# Reviewing nanobody mutations against the antibiotic biosynthesis monooxygenase from Hyphomonadaceae

Target, antibiotic biosynthesis monooxygenase (possibly one domain of it): MSPFYLFAEISPKPEHFEEARDAVMSIVQQTRDEPGCERFDLFENEAEHRLYLFEEWRDQADLDAHYEKPYTAEVFSKYENWLLRAPAVSKMQKRA

Starting binder, a nanobody numbered sequentially along the chain: EVQLVESGGGLVQAGGSLRLSCVASGIKLKFGETAWYRQPPGNERDWVATIQLSITEYADSVKGRFTVSRDNAKNTLYLQMNSLEPEDTATYYCWDQLRDIWGQGTLVTVSS

Backbone model:
């Protein structure tokens, strides 16, 4: 199976930025421990109130399983009301 | 197996309304970006509307007339189409962004 890379841009409402960051922070280690999670890195630009995730998964099935985890579902539930716009998710190919 | 199945298409007079449904199995729609596209006869597939979480976006040509929504309990995506015009005639498809899967489509024909 070829590596499966995602880049996600998350745009929280300014008044919810720290809460949104902390929610995903709370699941980083658990996510990294999941079968097939090869990379799960959170980045922030505090001045712009923007969060970014760079993810690598073994295959689509492992990503689907991640979305079914209770801790992931909780983050999505919180995000329902915290975002300015829908997350922008890109599938990517590694070049270098 | 992951599947998306559209329904609700049909023949409708201009000015009328239809509600399309897209039932998903094998995935939960709640967690991802899902969208409606349409393919007019003899043309390419065009984006119509997107929902992710509770956030929706619409193509300019349908704003104010179409509403996308999702029923998480039924794992179903909806497209409410009001004030239909002949140019809305197309096969309508639902699409899941993360799995890059499409339904088979449902035909909407809007007559004068």
């Amino acid at each position: 199976m070829s590596p499966f890379y995602l880049f996600a841009e998350i745009s929280p409402k300014p008044e919810h930025f720290e809460e949104a960051r902390d929610a995903v922070m709370s699941i980083v280690q658990q996510t990294r421990d999941e079968p097939g999670c090869e990379r799960f890195d959170l980045f922030e630009n505090e001045a712009e109130h923007r969060l970014y995730l760079f993810e690598e998964w073994r295959d689509q099935a492992d990503l689907d399983a991640h979305y079914e985890k209770p801790y992931t579902a909780e983050v999505f539930s919180k995000y329902e009301n915290w975002l300015l716009r829908a997350p922008a998710v890109s599938k990517m190919q590694k070049r270098a | 197996e992951v599947q998306l199945v559209e329904s609700g298409g049909g023949l409708v007079q201009a000015g009328g309304s239809l509600r399309l449904s897209c039932v998903a199995s094998g995935i939960k729609l709640k967690f991802g970006e899902t969208a409606w596209y349409r393919q007019p006869p003899g043309n390419e597939r065009d984006w119509v509307a997107t929902i992710q979480l509770s956030i929706t976006e619409y193509a300019d040509s349908v704003k104010g007339r179409f509403t996308v929504s999702r029923d998480n309990a039924k794992n179903t995506l909806y497209l409410q189409m009001n004030s239909l015009e002949p140019e809305d005639t197309a096969t309508y498809y639902c699409w899941d962004q993360l799995r890059d899967i499409w339904g088979q489509g449902t035909l909407v024909t809007v007559s004068s």

Every structure and every binding result described here is computed; none has been measured.

## F31M, L98D, R99H

The likely effect of F31M, L98D and R99H together is weaker predicted binding, by a plain margin, so the starting design remains the parent, the best design so far. In the parent, Phe31 in the first binding loop (CDR1) lies against the target's Tyr67, Ala73 and Phe76. In CDR3, Leu98 touches the target's Tyr67 and its backbone hydrogen-bonds to the target's Lys91, while Arg99 forms a salt bridge with the target's Asp64. The model cannot place the replacements reliably. One probable contributor is L98D, which puts a charge where a greasy side chain sat.

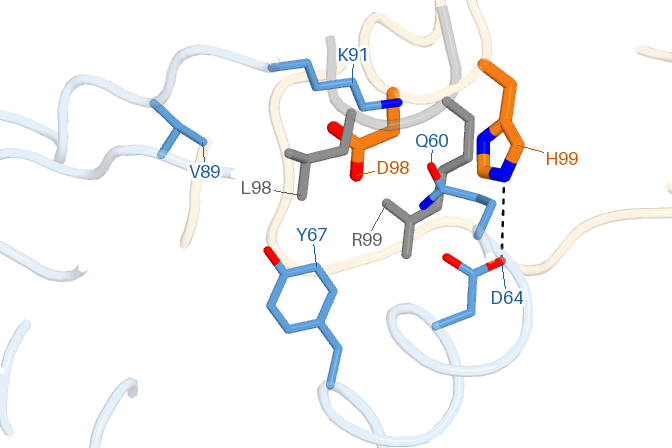
L98D and R99H, with old side chains gray, new ones orange, and the target's Gln60, Asp64, Tyr67, Val89 and Lys91 blue. The close-ups each come from a single predicted structure, whose polar contacts are dashed; some don't hold up in repeat predictions, and the text doesn't count them.

## F31L, I55S, R99T

Entry for the F31L, I55S, R99T variant. Predicted verdict: a badly impaired binder, and the parent stands. Ile55, in CDR2, rests on the target's Arg85 and Ala86 in the parent; Phe31 and Arg99 have the contacts already described. None of the three new side chains has a dependable position. I55S probably hurts by swapping a greasy side chain for a small polar one, though the other two mutations may share the blame.

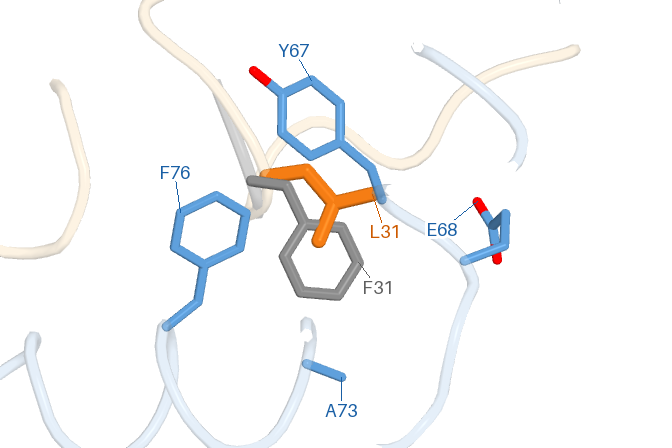
F31L laid onto the earlier design's pose, with the target's Tyr67, Glu68, Ala73 and Phe76.

## L53M, S54D, L98T

Predicted binding by the L53M, S54D, L98T variant trails the parent's by a wide margin, and the parent is kept. The parent's Leu53, in CDR2, sits against the target's Phe76, Tyr79 and Glu80, and its neighbor Ser54 only grazes that same Glu80. The model gives no trustworthy placement for the new residues. S54D is a plausible part of the problem, since it brings a negative charge towards the target's own negative Glu80.

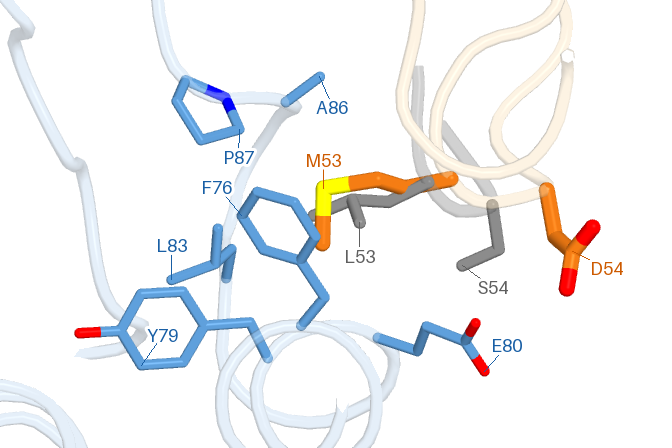
L53M and S54D, with the target's Phe76, Tyr79, Glu80, Leu83, Ala86 and Pro87.

## F31S, L53I, D100L

Scored: F31S, L53I, D100L. Predicted verdict: a large loss, with no change of parent. Phe31 and Leu53 both contact the target's Phe76 in the parent, whereas Asp100 in CDR3 has no steady partner on the target. The variant's interface is too uncertain to read. L53I is a mild change and D100L removes no established contact, so the contacts do not show which mutation does the damage.

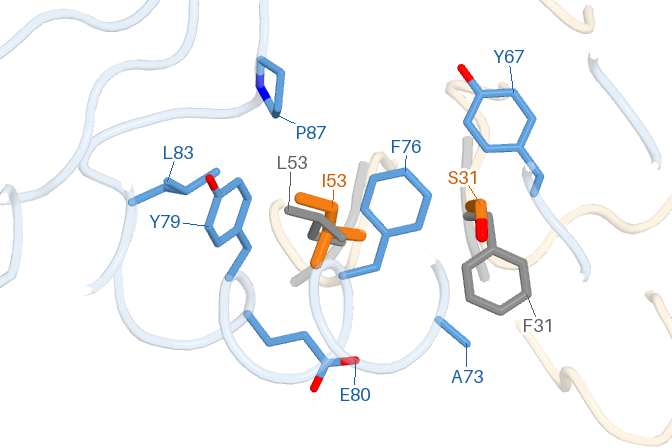
L53I and F31S, with the target's Tyr67, Ala73, Phe76, Tyr79, Glu80, Leu83 and Pro87.

## F31V, Q52Y, I55E

Let's talk about F31V, Q52Y and I55E. Together they are predicted to hurt binding to the target severely, and the parent carries on. Gln52, in CDR2, touches the target's Ala86 and Pro87 in the parent, beside Ile55 on the target's Arg85 and Ala86. The variant has no reliable arrangement at any of the three positions. I55E probably contributes: an acid replaces a greasy side chain, and the nearby positive Arg85 of the target does not evidently make up for it.

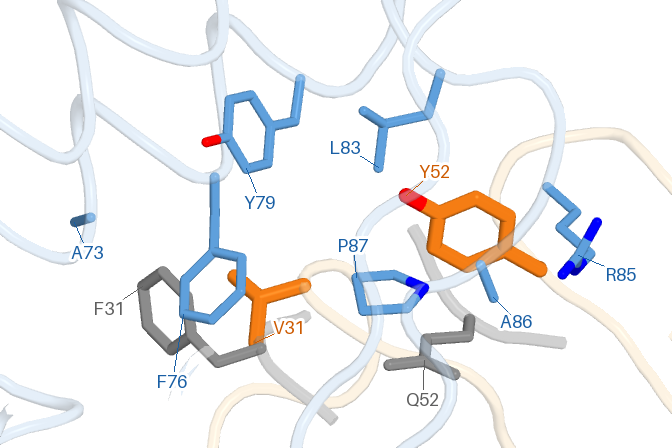
Q52Y and F31V, with the target's Ala73, Phe76, Tyr79, Leu83, Arg85, Ala86 and Pro87.

## L53R, S54V, L98I

The likely effect of L53R, S54V and L98I is that predicted binding gets much weaker, so the parent is unchanged. Leu53 loses its modelled place on the target's Phe76, Tyr79 and Glu80, and the new residues at 54 and 98 cannot be positioned with confidence either. L53R seems a likely contributor, because it sets a charged side chain against the target's aromatic Phe76. L98I is the gentlest of the three, but this variant cannot judge it alone.

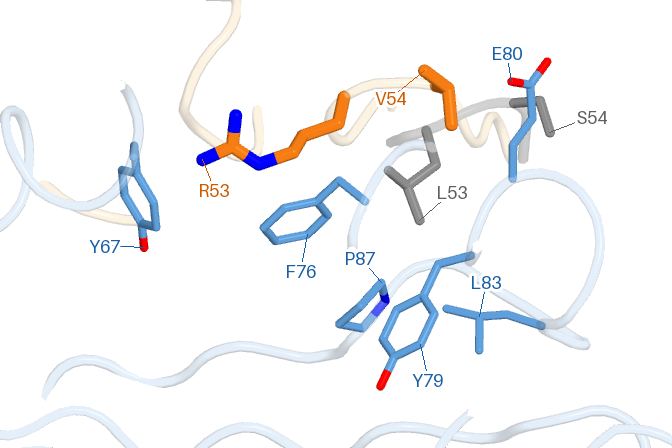
L53R and S54V, with the target's Tyr67, Phe76, Tyr79, Glu80, Leu83 and Pro87.

## K28R, Q97D, D100H

Entry for the K28R, Q97D, D100H variant. Predicted verdict: an impaired binder, plainly so, and the parent holds. In the parent, Lys28 in CDR1 forms a salt bridge with the target's Glu68, and the side chain of Gln97 in CDR3 hydrogen-bonds to the backbone of the target's Val89. Neither contact can be confirmed in the variant. K28R preserves the positive charge; Q97D is the more suspect change, as Asp is shorter than Gln and charged.

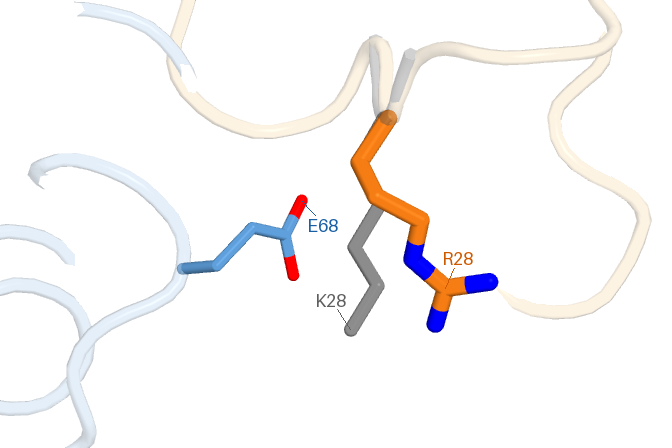
K28R laid onto the earlier design's pose, with the target's Glu68.

## F31Y, L53Y, S54G

Predicted binding by the F31Y, L53Y, S54G variant falls far behind the parent's, which stays in place. Phe31 and Leu53 give up their modelled contacts around the target's Phe76, and Ser54 its slight touch on the target's Glu80, with nothing dependable in return. Tyr is bulkier than Leu, so L53Y may simply crowd this spot, though the three mutations cannot be separated.

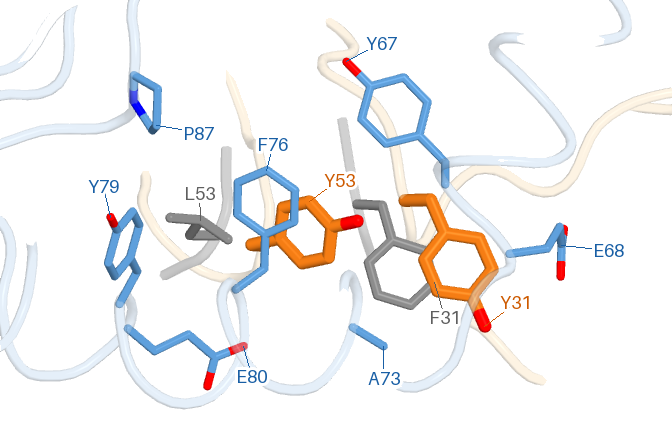
L53Y and F31Y, with the target's Tyr67, Glu68, Ala73, Phe76, Tyr79, Glu80 and Pro87.

## F31R, Q52N, R99L

Scored: F31R, Q52N, R99L. Predicted verdict: a heavy loss, and the parent does not move. The parent's Arg99 lies on the target's Gln60 and pairs with the target's negative Asp64. The model offers no settled interface for the variant. R99L probably matters, since Leu has neither the charge nor the polarity to answer that Asp64.

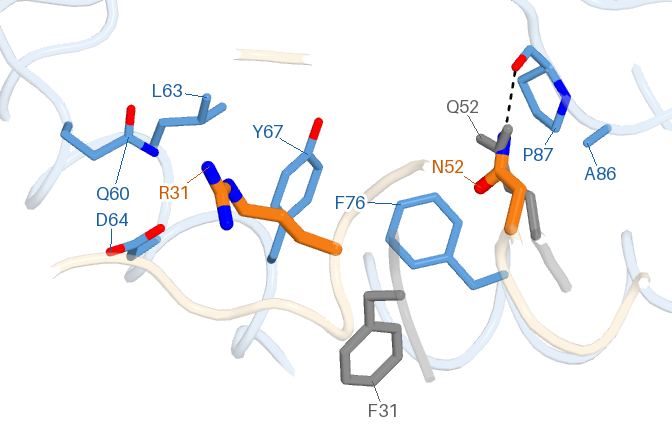
F31R and Q52N, with the target's Gln60, Leu63, Asp64, Tyr67, Phe76, Ala86 and Pro87.

## S54N, I55F, R99H

Let's talk about S54N, I55F and R99H. As a set they are predicted to help binding to the target greatly, and this variant becomes the parent. Asn54 hydrogen-bonds to the backbone of the target's Glu80, where Ser54 hardly reached. Phe55 covers the target's Leu83, Leu84, Arg85 and Ala86, a wider patch than Ile55 did. His99 gives up Arg99's salt bridge but hydrogen-bonds to the target's Gln60 and Asp64. Gln52 loses its packing on the target's Pro87. The larger greasy surface of Phe55 is one likely source of the gain, but no variant isolates it.

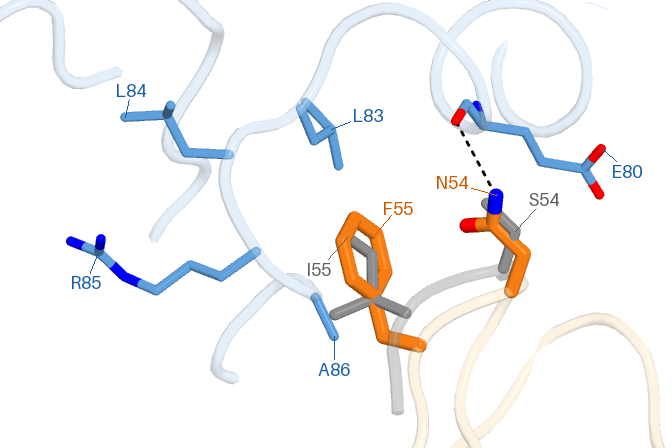
I55F and S54N, with the target's Glu80, Leu83, Leu84, Arg85 and Ala86.

## F55I, L98R, H99Q

The likely effect of F55I, L98R and H99Q is much weaker predicted binding, so the parent is retained. Phe55's broad contact, Leu98's touch on the target's Tyr67 and His99's hydrogen bonds all become unreadable in the model. L98R is a probable culprit: it brings a positive charge near the target's Lys91, which is also positive.

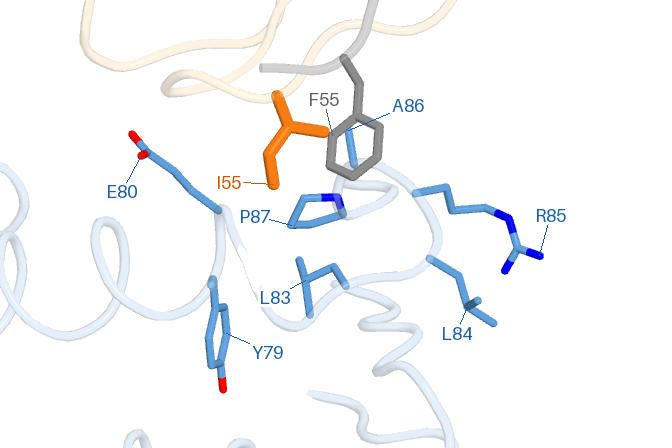
F55I, with the target's Tyr79, Glu80, Leu83, Leu84, Arg85, Ala86 and Pro87.

## Q52N, F55W, H99S

Entry for the Q52N, F55W, H99S variant. Predicted verdict: a severely impaired binder, leaving the parent as it is. In this parent, Gln52 touches the target's Ala86 and its side chain hydrogen-bonds to the backbone of the target's Pro87. None of the replacements settles into a credible position. H99S may be part of the reason, as Ser is probably too short to replace His99's contacts with the target's Gln60 and Asp64. F55W keeps an aromatic ring, yet it does not rescue the set.

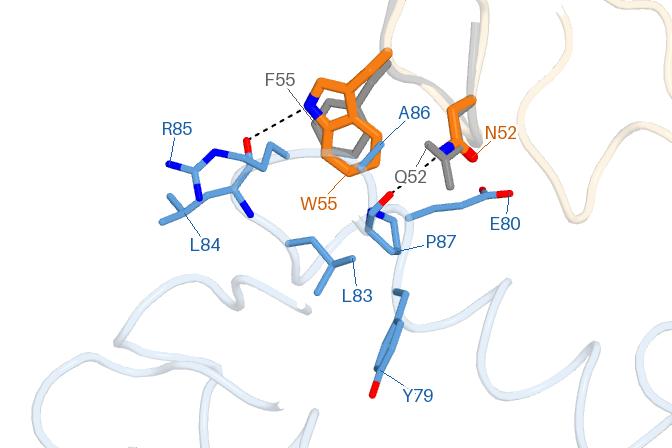
F55W and Q52N, with the target's Tyr79, Glu80, Leu83, Leu84, Arg85, Ala86 and Pro87.

## F31N, L98I, D100E

Predicted binding by the F31N, L98I, D100E variant clearly surpasses the parent's, and the variant takes over as parent. Asn31 keeps contact with the target's Tyr67, drops Ala73 and Phe76, and hydrogen-bonds to the target's Glu68. Ile98 shifts from the target's Tyr67 to its Leu63 and Lys91, keeping the backbone hydrogen bond to Lys91. Glu100 forms a salt bridge with the target's Lys91, where Asp100 had no steady contact; its extra length probably helps. The binder's Lys30 also gains a salt bridge with the target's Glu68, while Lys28 loses its packing there.

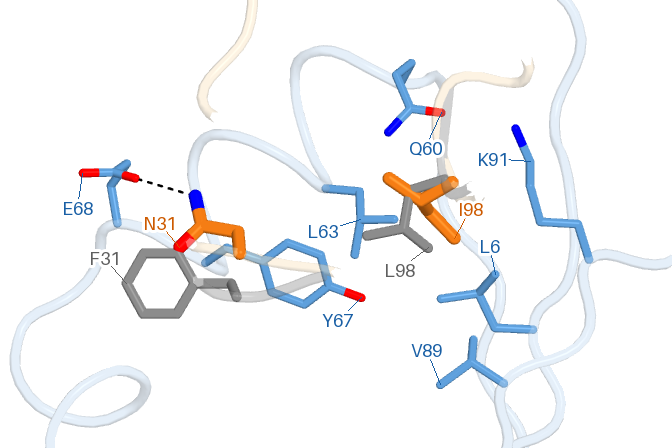
L98I and F31N, with the target's Leu6, Gln60, Leu63, Tyr67, Glu68, Val89 and Lys91.

## N31K, L53F, I98N

Scored: N31K, L53F, I98N. Predicted verdict: a large loss, and the parent remains. Here the new contacts are readable, and many look good: Lys31 pairs with the target's Glu68, Phe53 touches the target's Phe76, Tyr79, Glu80 and Pro87, and Asn98 hydrogen-bonds to the target's Gln60 and Asp64. Against that, Gln52 loses its hydrogen bond to the target's Pro87 and Asn54 its packing on the target's Glu80. I98N also trades a greasy contact for a polar one, a possible cost, but the contacts do not account for so large a drop.

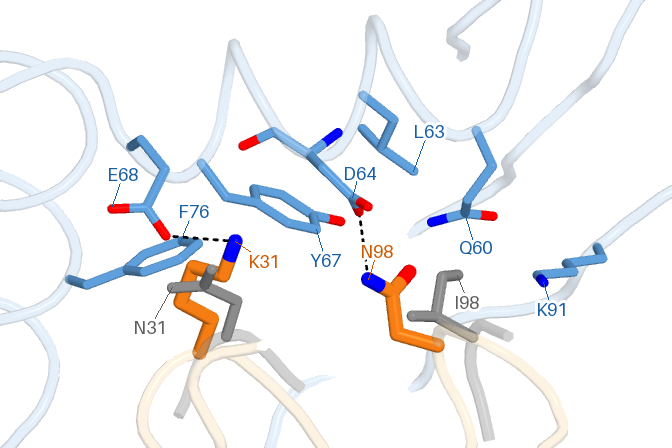
I98N and N31K, with the target's Gln60, Leu63, Asp64, Tyr67, Glu68, Phe76 and Lys91.

## N31F, F55I, I98L

Let's talk about N31F, F55I and I98L, which restore the starting residues at three positions. They are predicted to hurt binding to the target badly, and the parent survives. Phe31 regains the target's Phe76 but loses the hydrogen bond to the target's Glu68. Ile55 keeps the target's Arg85 and Ala86 while losing its Leu83 and Leu84, and Leu98 returns to the target's Tyr67. Gln52's hydrogen bond to the target's Pro87 goes too. The smaller greasy surface at 55 probably contributes.

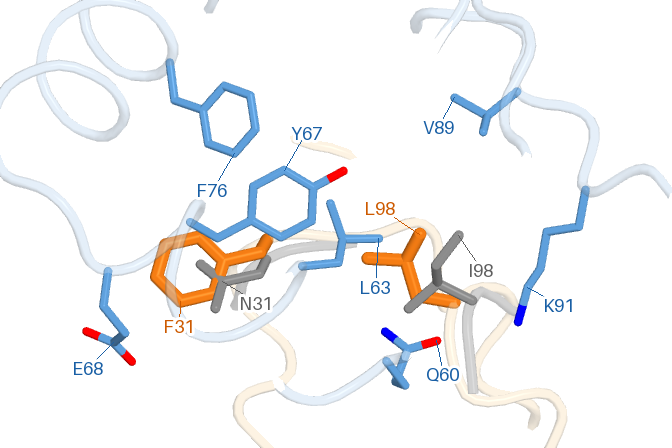
I98L and N31F, with the target's Gln60, Leu63, Tyr67, Glu68, Phe76, Val89 and Lys91.

## L29I, G32S, Q52A

The likely effect of L29I, G32S and Q52A is that predicted binding gets clearly stronger, and this variant becomes the parent. The contacts do not explain why. Residues 29 and 32, both in CDR1, have no steady contact with the target before or after. Ala52 just brushes the target's Ala86, and Gln52's hydrogen bond to the backbone of the target's Pro87 is gone. That bond is evidently dispensable in this company.

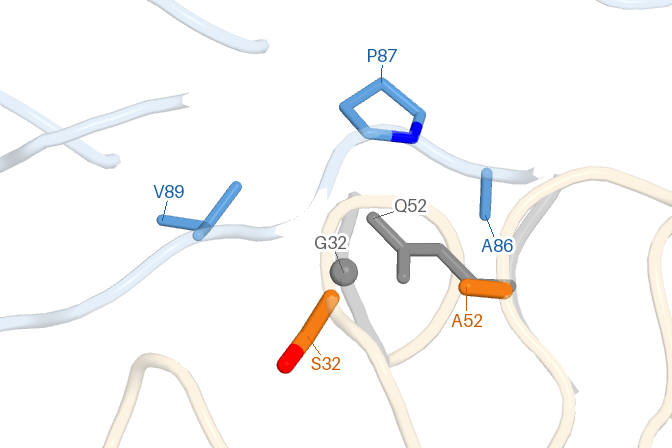
Q52A and G32S, with the target's Ala86, Pro87 and Val89.

## L53Y, H99Q, E100W

Entry for the L53Y, H99Q, E100W variant. Predicted verdict: a strongly impaired binder, so the parent keeps its place. The parent's Leu53 sits on the target's Phe76 and Pro87, His99 hydrogen-bonds to the target's Asp64, and Glu100 pairs with the target's Lys91. The model cannot place any of their replacements securely. E100W probably costs something by removing the negative charge opposite Lys91.

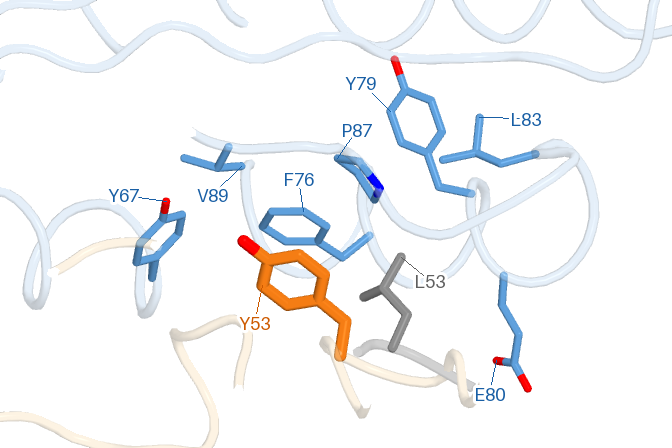
L53Y, with the target's Tyr67, Phe76, Tyr79, Glu80, Leu83, Pro87 and Val89.

## The final design

The best design overall is the L29I, G32S, Q52A variant, which also carries S54N, I55F, R99H, F31N, L98I and D100E. It is predicted to bind far better than the starting design, with a confidently modelled interface.

Final binder: EVQLVESGGGLVQAGGSLRLSCVASGIKIKNSETAWYRQPPGNERDWVATIALNFTEYADSVKGRFTVSRDNAKNTLYLQMNSLEPEDTATYYCWDQIHEIWGQGTLVTVSS

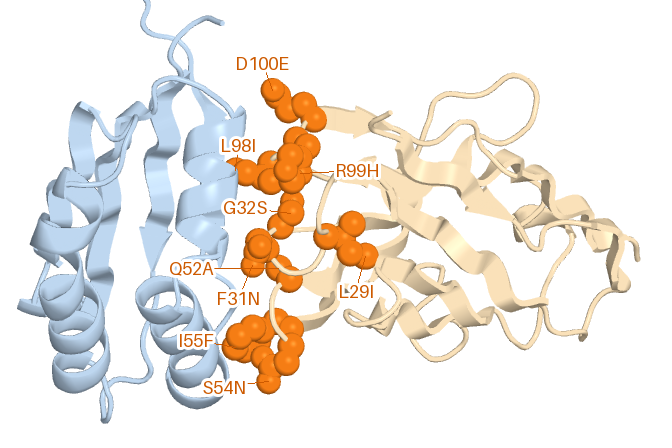
The whole final complex, target pale blue and binder pale orange, with side chains that differ from the start as orange spheres.

## What this target wants from a binder

The predictions favor a binder that matches greasy patches with greasy side chains and answers each charge on the target with its opposite or a polar partner. Mutations always came in threes, so these lessons describe combinations, not proven single effects.

In CDR2, position 55 favors Phe, which covers the target's Leu83 to Ala86; replacements with Ile, Ser, Glu and Trp all appear in losing sets. Keep Leu at 53, since every set that replaces it loses, even when Phe adds contacts. Asn suits 54, beside the target's Glu80; an acid there is best avoided. Position 52 tolerates Ala.

In CDR1, Lys28 and Lys30 answer the target's Glu68, and Asn31 adds a hydrogen bond to it. The large greasy Phe31 is not essential.

In CDR3, position 98 favors a greasy side chain, with Ile in the final design; charged or polar replacements appear only in losing sets. His99 suits the target's Gln60 and Asp64, though it also appears in one losing set. Glu100 pairs with the target's Lys91, and Gln97 is best kept for its hydrogen bond to the backbone of the target's Val89.

Finally, contacts are only a guide: one set gains several and is predicted to lose, while another gives some up and is predicted to win.